The surface we are looking at is a helix and its neighbouring strands and loops, on a GyrI-like small molecule binding domain-containing protein from Agrococcus. It offers a mix of aromatic rings, exposed backbone and charged side chains, and it was covered by an 88-residue minibinder with three helices.

Here is the target: MADIDIRPLPAMRIAAATDVVPVDAVAGVVEALFQEVQAVFGHAPGAQDVPIATYAFDGDRMRVAAGYLVGMLVPEGLEDVELDAEEQVATLEHHGPMAGVTATWEALHGAIAERGLVPSGVARERYVRAASADQADWIVELQQPVRPA

And here is the starting binder: SRRRILEALRALLESLERKLERVDDDNGDDDDDETRERREMARSSIAVVEHYLDYVDDNPDDEDAADAVLVAIIFMIRAFEEFLRRMQ

This is the structural model for those sequences.
Amino acid sequence: MADIDIRPLPAMRIAAATDVVPVDAVAGVVEALFQEVQAVFGHAPGAQDVPIATYAFDGDRMRVAAGYLVGMLVPEGLEDVELDAEEQVATLEHHGPMAGVTATWEALHGAIAERGLVPSGVARERYVRAASADQADWIVELQQPVRPA
Amino acid sequence: SRRRILEALRALLESLERKLERVDDDNGDDDDDETRERREMARSSIAVVEHYLDYVDDNPDDEDAADAVLVAIIFMIRAFEEFLRRMQ
């Protein structure tokens, strides 16, 4: 059984690149979007940057955003993506390469359902550690807002 | 459009259930502990998807949850498909 945490999250503002893609094309789009963001900022994320990806359904497609958490200023060329504060967010850390991340999402939803909850709002990934090229040391916090069924 | 997607997801889930049953028949009790655990997780995930789809069917006015459920199901179906691919 996955050991998840449920906690509130504050409202967020993300300076992001976004795309709306068919559901079968979501793999790899997040990396491309982060590359767009890095091109605008002029370098890869440093220790002070908080990379965030988001996933929301849009009609029959997936709206994907990837960017950096910011306070108020969104640089020209990027989109201002605002996420509402959430009272209950189920979280689980994914460790290792992103090729395995869907299994971690699967485990998170298993734990959500076991607690009698359902997903709501916008699914998120916070890239806690994402520096190595082989991704062996990556840590990504999966964040799924929830509410009672 | 959402109803059509939900219908397609239920059909896909049924197809994945049948594929999982074939994998069980072919590999049975000979699998190691790790493979057996993944197969059990796959069955559990099918039940989770069914629960989520049932919630959306029972709560048609809850559009926020319906959209979030669809995202969750897409992630879980991908995990399931990856499992089946590794088995054969």

Every statement about binding came from a prediction of the interface, so structures and outcomes alike were computed, not measured. Each mutant was made from, and compared with, the best binder so far, which I'll call the parent sequence. Residues are the binder's unless I assign them to the target.

## Mutant 1

With phenylalanine in place of Asp67, aspartate in place of Ala68, lysine in place of Leu70 and serine in place of Ala79, binding was predicted to weaken greatly. All four lay on helix 3. Phe67 only grazed the target's Phe57, while Asp68 added a backbone hydrogen bond to target Gly121 and Asp64 lost its own. Partly burying new charges may have been costly, but no change was isolated.

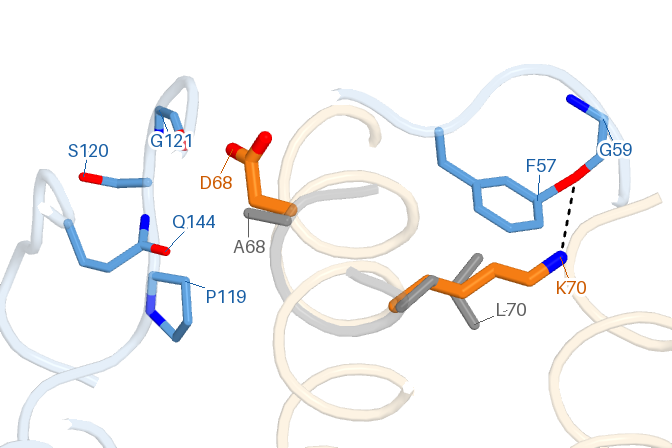
Aspartate in place of Ala68 and lysine in place of Leu70, near target Phe57, Pro119 and Gly121, with old side chains gray, new ones orange and target residues blue. Dashes in these pictures mark polar contacts in a single prediction; the text goes by what most predictions agree on, which may be fewer bonds.

## Mutant 2

As a result of glutamate in place of Phe75, predicted affinity decreased. This helix 3 ring had rested against the target's Tyr55 and Trp105, whereas glutamate only brushed target Tyr55 and Thr102. A carboxylate was presumably a poor partner for that aromatic patch.

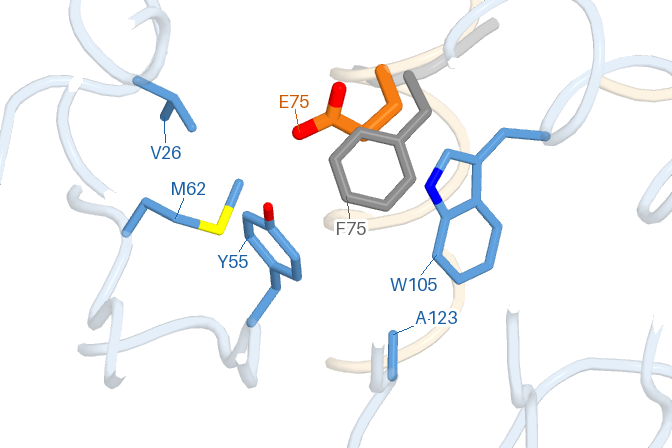
Glutamate in place of Phe75, near target Tyr55 and Trp105.

## Mutant 3

Note that alanine in place of Asp67 left computed affinity about as it was. Contact with the target's Phe57 dwindled, and Ile5 also lost touch with that ring, so neither contact seemed to contribute much. The change was not kept.

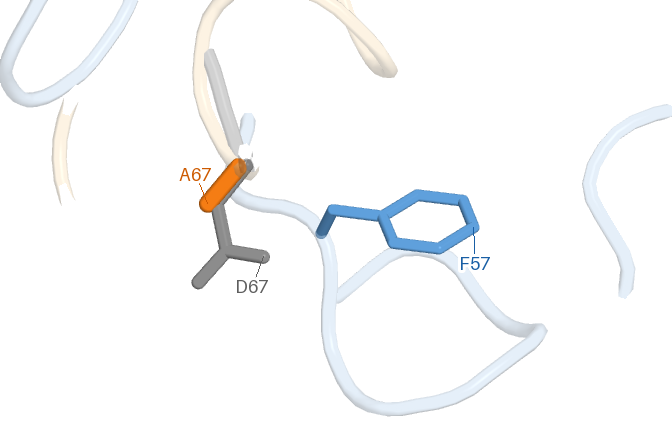
Alanine in place of Asp67, beside target Phe57.

## Mutant 4

Relative to the parent sequence, a mutant with threonine in place of both Ile5 and Ser45, methionine in place of Phe75 and aspartate in place of Ala79 was predicted to bind about the same. Methionine, flexible and nonpolar, preserved the packing against target Tyr55 and Trp105. Asp79 lost alanine's contacts, while Arg86 gained a salt bridge to target Glu106, so gains and losses may have cancelled.

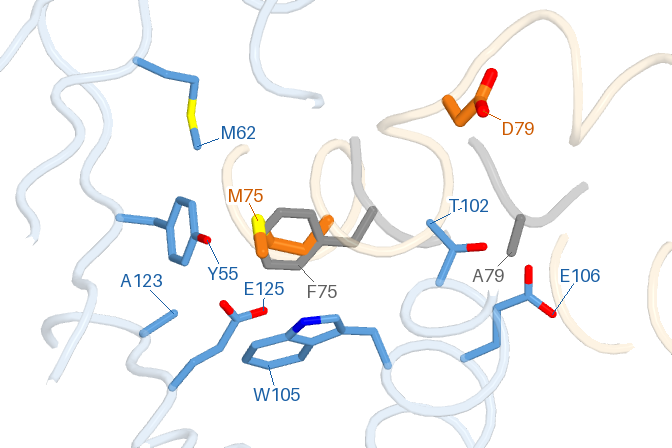
Methionine in place of Phe75 and aspartate in place of Ala79, near target Tyr55, Trp105 and Glu106.

## Mutant 5

When lysine was put in place of Tyr52, binding was expected to weaken sharply. From helix 2, tyrosine had lain against the target's His109 and Pro119, hydrogen bonding to the histidine's side chain and backbone. The mutant could not be placed reliably on the target, suggesting that the ring had served as an anchor.

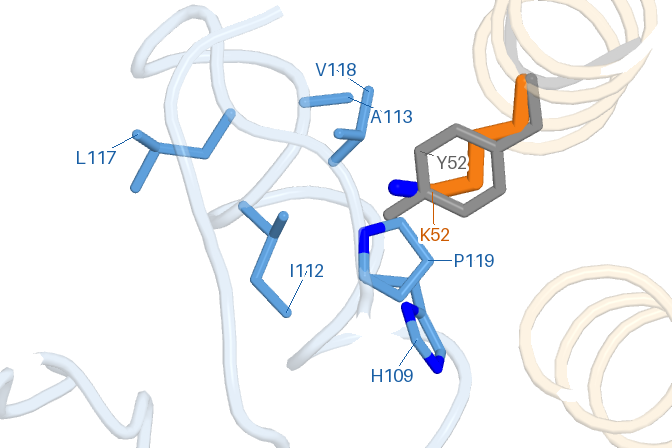
Lysine in place of Tyr52, laid onto the parent's pose near target His109 and Pro119.

## Mutant 6

As a result of asparagine in place of Ala72, modelled affinity fell steeply. This helix 3 alanine had sat against the target's His109. Asparagine formed a hydrogen bond to that histidine, but Tyr52 lost both of its bonds there and turned to the backbone of target Ala113 and Leu117. The larger side chain probably disturbed a close fit.

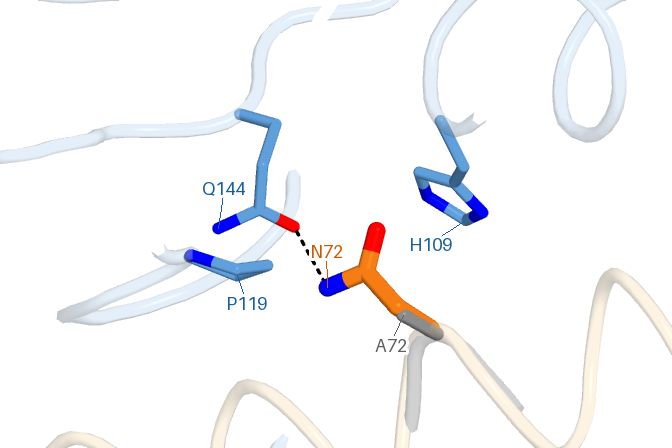
Asparagine in place of Ala72, near target His109 and Pro119.

## Mutant 7

Note that leucine in place of both Ile5 and Val69, asparagine in place of Leu70 and serine in place of Ala79 weakened predicted affinity. Most of their contacts survived, and serine added a hydrogen bond to target Glu106. However, Asp64 lost its salt bridge to target Arg147, and polar Asn70 may have suited target Phe57 less well than leucine did.

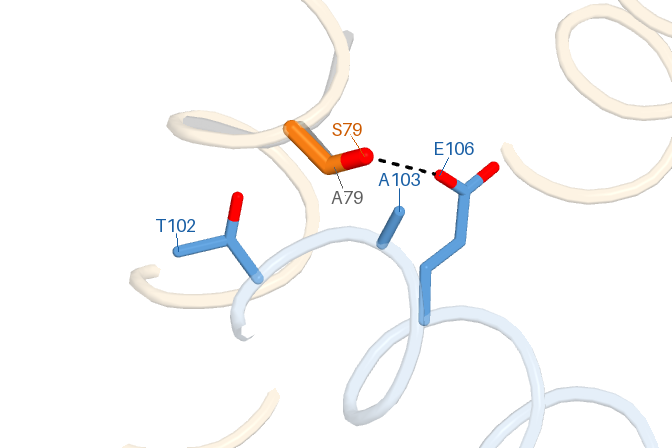
Serine in place of Ala79, near target Thr102 and Glu106.

## Mutant 8

Relative to the parent sequence, phenylalanine in place of Ile5, glutamate in place of Asp62, leucine in place of Phe75 and aspartate in place of Glu82 gave worse predicted binding. Leucine still reached the target's Tyr55 and Trp105. The shorter Asp82 lost the hydrogen bond to target Thr102, and Asp64 lost its links to target Gly121 and Arg147, so the cost may have been spread out.

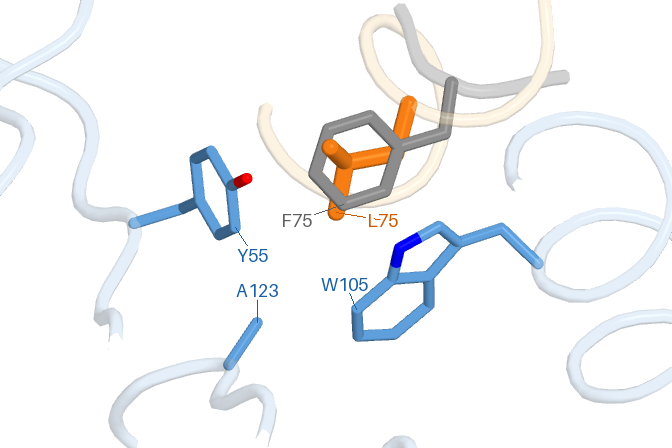
Leucine in place of Phe75, near target Tyr55 and Trp105.

## Mutant 9

With isoleucine in place of both Tyr52 and Val69, arginine in place of the binder's Tyr55 and asparagine in place of Leu70, binding was predicted to weaken greatly. No trustworthy arrangement of the complex emerged. Removing the ring that lay on target His109 and Pro119 was a likely contributor, given mutant 5.

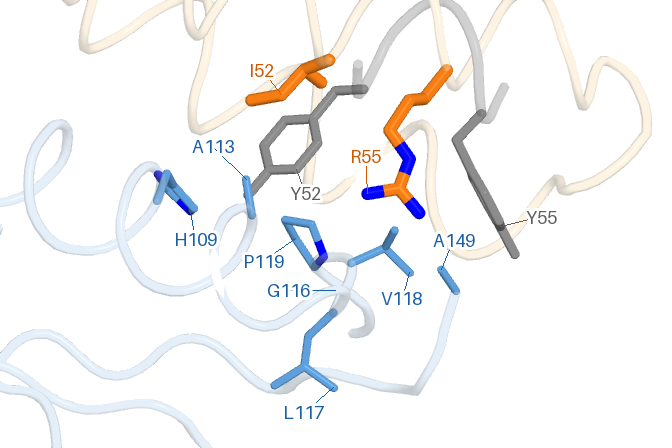
Isoleucine in place of Tyr52 and arginine in place of binder Tyr55, near target His109, Val118 and Pro119.

## Mutant 10

As a result of glycine in place of both Asp62 and Ala79, tyrosine in place of Phe75 and glutamine in place of Arg78, computed affinity dropped sharply. The binder's position was too uncertain for contacts to explain why. Glycine could not have kept Asp62's salt bridge to target Arg147, and at position 79 it might have loosened the helix.

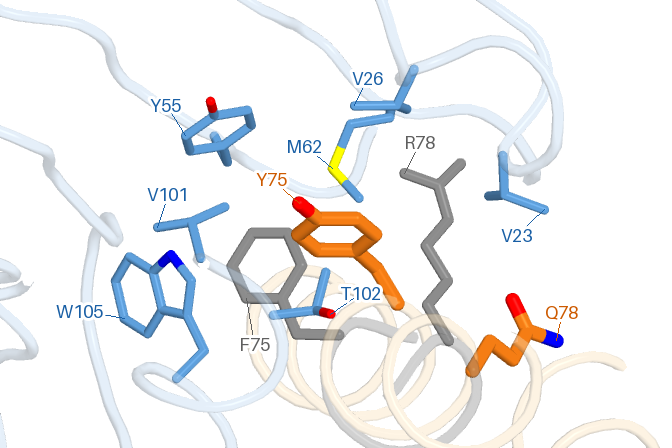
Tyrosine in place of Phe75 and glutamine in place of Arg78, laid onto the parent's pose near target Val23, Tyr55 and Trp105.

## Mutant 11

Note that asparagine in place of Ser1, arginine in place of Tyr52, serine in place of Asp64 and leucine in place of Ala68 greatly weakened predicted affinity. Again, the complex could not be modelled with confidence. The Tyr52 ring was gone, and leucine may have been too bulky where alanine had met target Pro119 and Ser120.

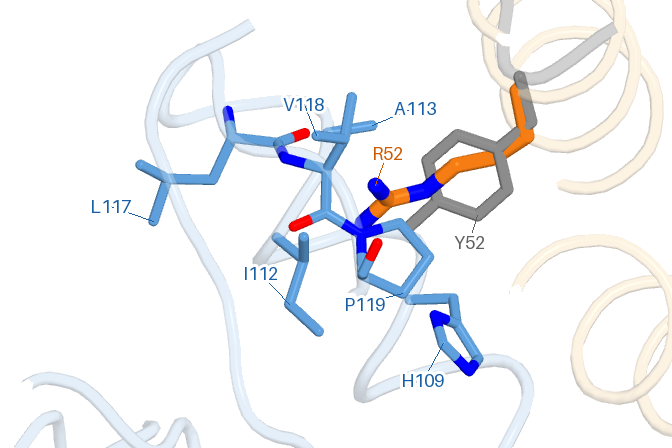
Arginine in place of Tyr52, laid onto the parent's pose near target His109 and Pro119.

## Mutant 12

When isoleucine was put in place of Val69, binding was expected to strengthen. Both side chains reached from helix 3 to the target's Pro119, and the extra carbon perhaps fitted more snugly against its ring. The contacts alone did not explain the gain, since several were lost elsewhere, including Asp64's salt bridge to target Arg147. This mutant replaced the starting binder as the parent sequence.

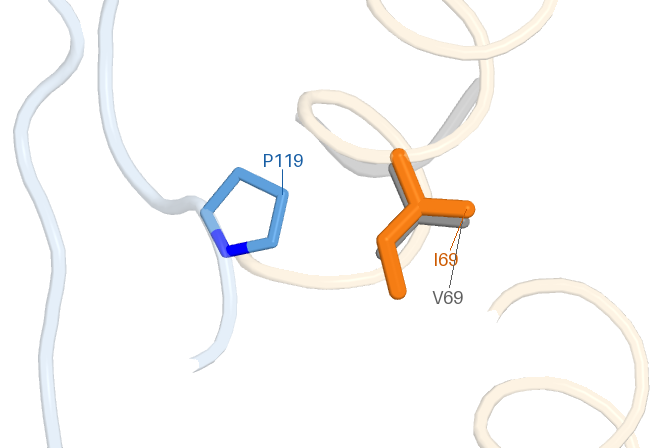
Isoleucine in place of Val69, beside target Pro119.

## Mutant 13

Relative to the new parent sequence, lysine in place of Ala42, glycine in place of Ala68 and tyrosine in place of both Val71 and Phe75 gave far worse predicted binding. Lysine gained a salt bridge to target Glu106, but Met41 and Ser45 lost their hold on that residue. Glycine only skimmed target Pro119 and Ser120, Tyr71 gave up target Ala56 and Phe57, and Tyr75 traded target Tyr55 for Thr102. The new polar contacts apparently could not repay the lost packing.

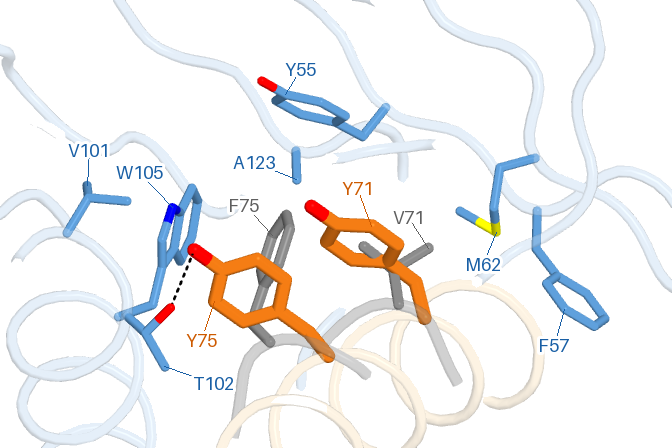
Tyrosine in place of Val71 and Phe75, near target Tyr55, Phe57, Met62 and Trp105.

## Mutant 14

With threonine in place of Val48, predicted affinity held about steady. This helix 2 valine had leaned on the target's Ala113, and threonine, similar in shape but more polar, made only glancing contacts. Tyr52 regained its bond to the backbone of target His109, perhaps compensating. The parent sequence stayed.

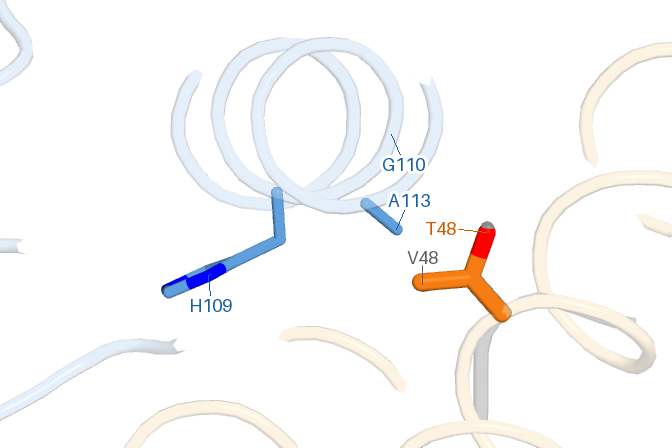
Threonine in place of Val48, near target His109, Gly110 and Ala113.

## Mutant 15

Note that isoleucine in place of Arg39, threonine in place of Val48 and glutamine in place of both Asp67 and Arg78 improved predicted affinity. Where Asp67 had simply rested on target Phe57, the longer, neutral glutamine hydrogen bonded to the backbone of target Phe57 and Gly121. Gln78 kept arginine's contacts with target Val23 and Thr102, and position 39 had no lasting contact before or after. Gln67 was a plausible source of the gain, though never tested alone. All four changes entered the parent sequence.

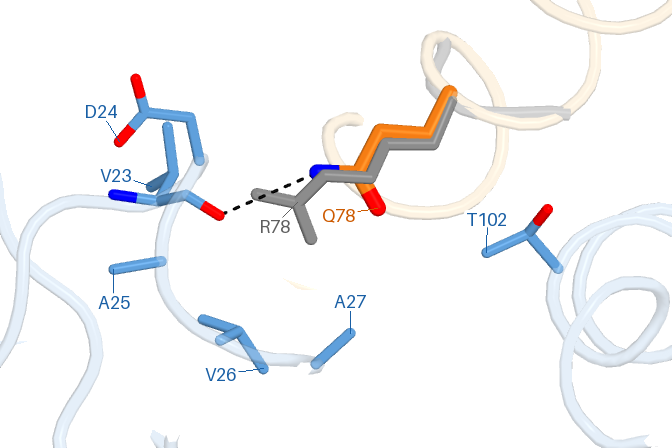
Glutamine in place of Arg78, near target Val23 and Thr102.

## Mutant 16

Relative to that parent sequence, histidine in place of the binder's Tyr55, lysine in place of Phe75, isoleucine in place of Met76 and methionine in place of Ala79 gave much worse modelled binding. Lysine brought a charge to the aromatic patch and lost contact with target Trp105, while Gln67 lost both backbone bonds. Either could have outweighed Met79's added contact with target Ala103.

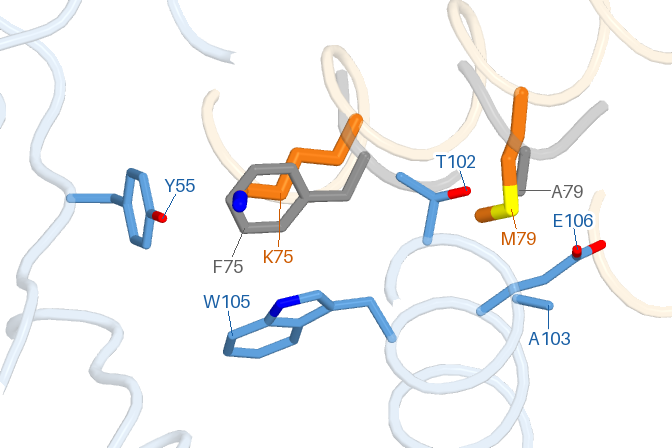
Methionine in place of Ala79 and lysine in place of Phe75, near target Tyr55, Ala103 and Trp105.

## Mutant 17

With methionine in place of both Thr48 and Ala68, glutamine in place of Asp64 and phenylalanine in place of Met76, binding was expected to weaken severely. There was no dependable structure to inspect. Every replacement was larger, so crowding around the target's His109 and Pro119 was one possible cause.

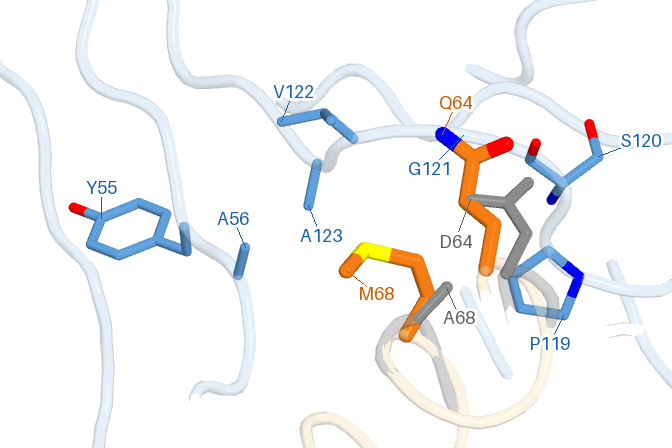
Methionine in place of Ala68 and glutamine in place of Asp64, near target Pro119, Ser120 and Gly121.

## Mutant 18

As a result of alanine in place of Thr48, phenylalanine in place of Tyr52, serine in place of Asp64 and leucine in place of Ala79, predicted affinity decreased. Phenylalanine packed broadly around target His109 and Pro119 but, lacking a hydroxyl, lost the hydrogen bond to the histidine. Gln67's backbone bonds also disappeared, and these polar losses may together have caused the decline.

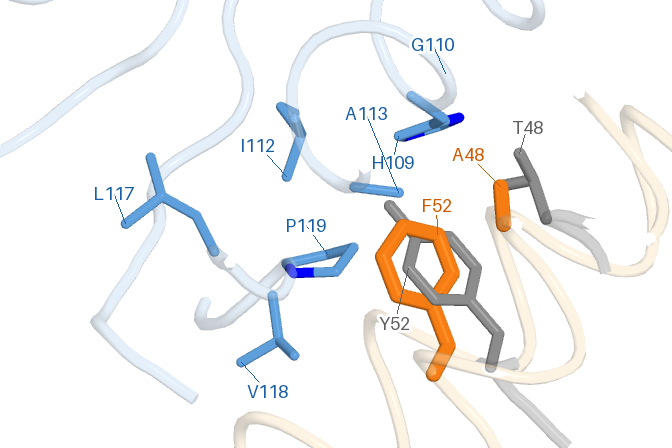
Phenylalanine in place of Tyr52 and alanine in place of Thr48, near target His109, Ala113 and Pro119.

## What the predictions favored

The best design overall was mutant 15: SRRRILEALRALLESLERKLERVDDDNGDDDDDETRERIEMARSSIATVEHYLDYVDDNPDDEDAAQAILVAIIFMIQAFEEFLRRMQ

It carried isoleucine in place of Arg39 and Val69, threonine in place of Val48, and glutamine in place of Asp67 and Arg78.

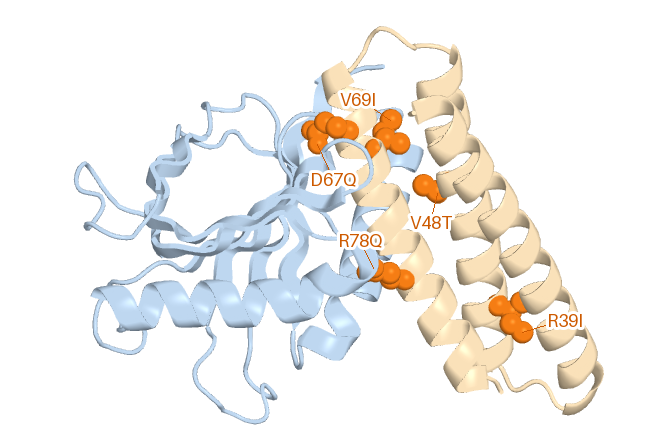
The whole final complex, with the target pale blue, the binder pale orange and the side chains that differ from the start as orange spheres.

So what did this target want? Around its His109 and Pro119, the predictions favored tyrosine at binder position 52, a small alanine at 72 and isoleucine at 69, each supported by a single change. Against the target's Tyr55 and Trp105, they favored a nonpolar side chain at 75, with phenylalanine retained and methionine tolerated in one combination.

Less certainly, because the changes came in groups, they favored alanine at 68, valine at 71 and a glutamine at 67 that could reach the target's backbone. They argued against losing the ring at 52, placing a charge at 75, or adding bulk at 68 and 72, even in exchange for a new hydrogen bond.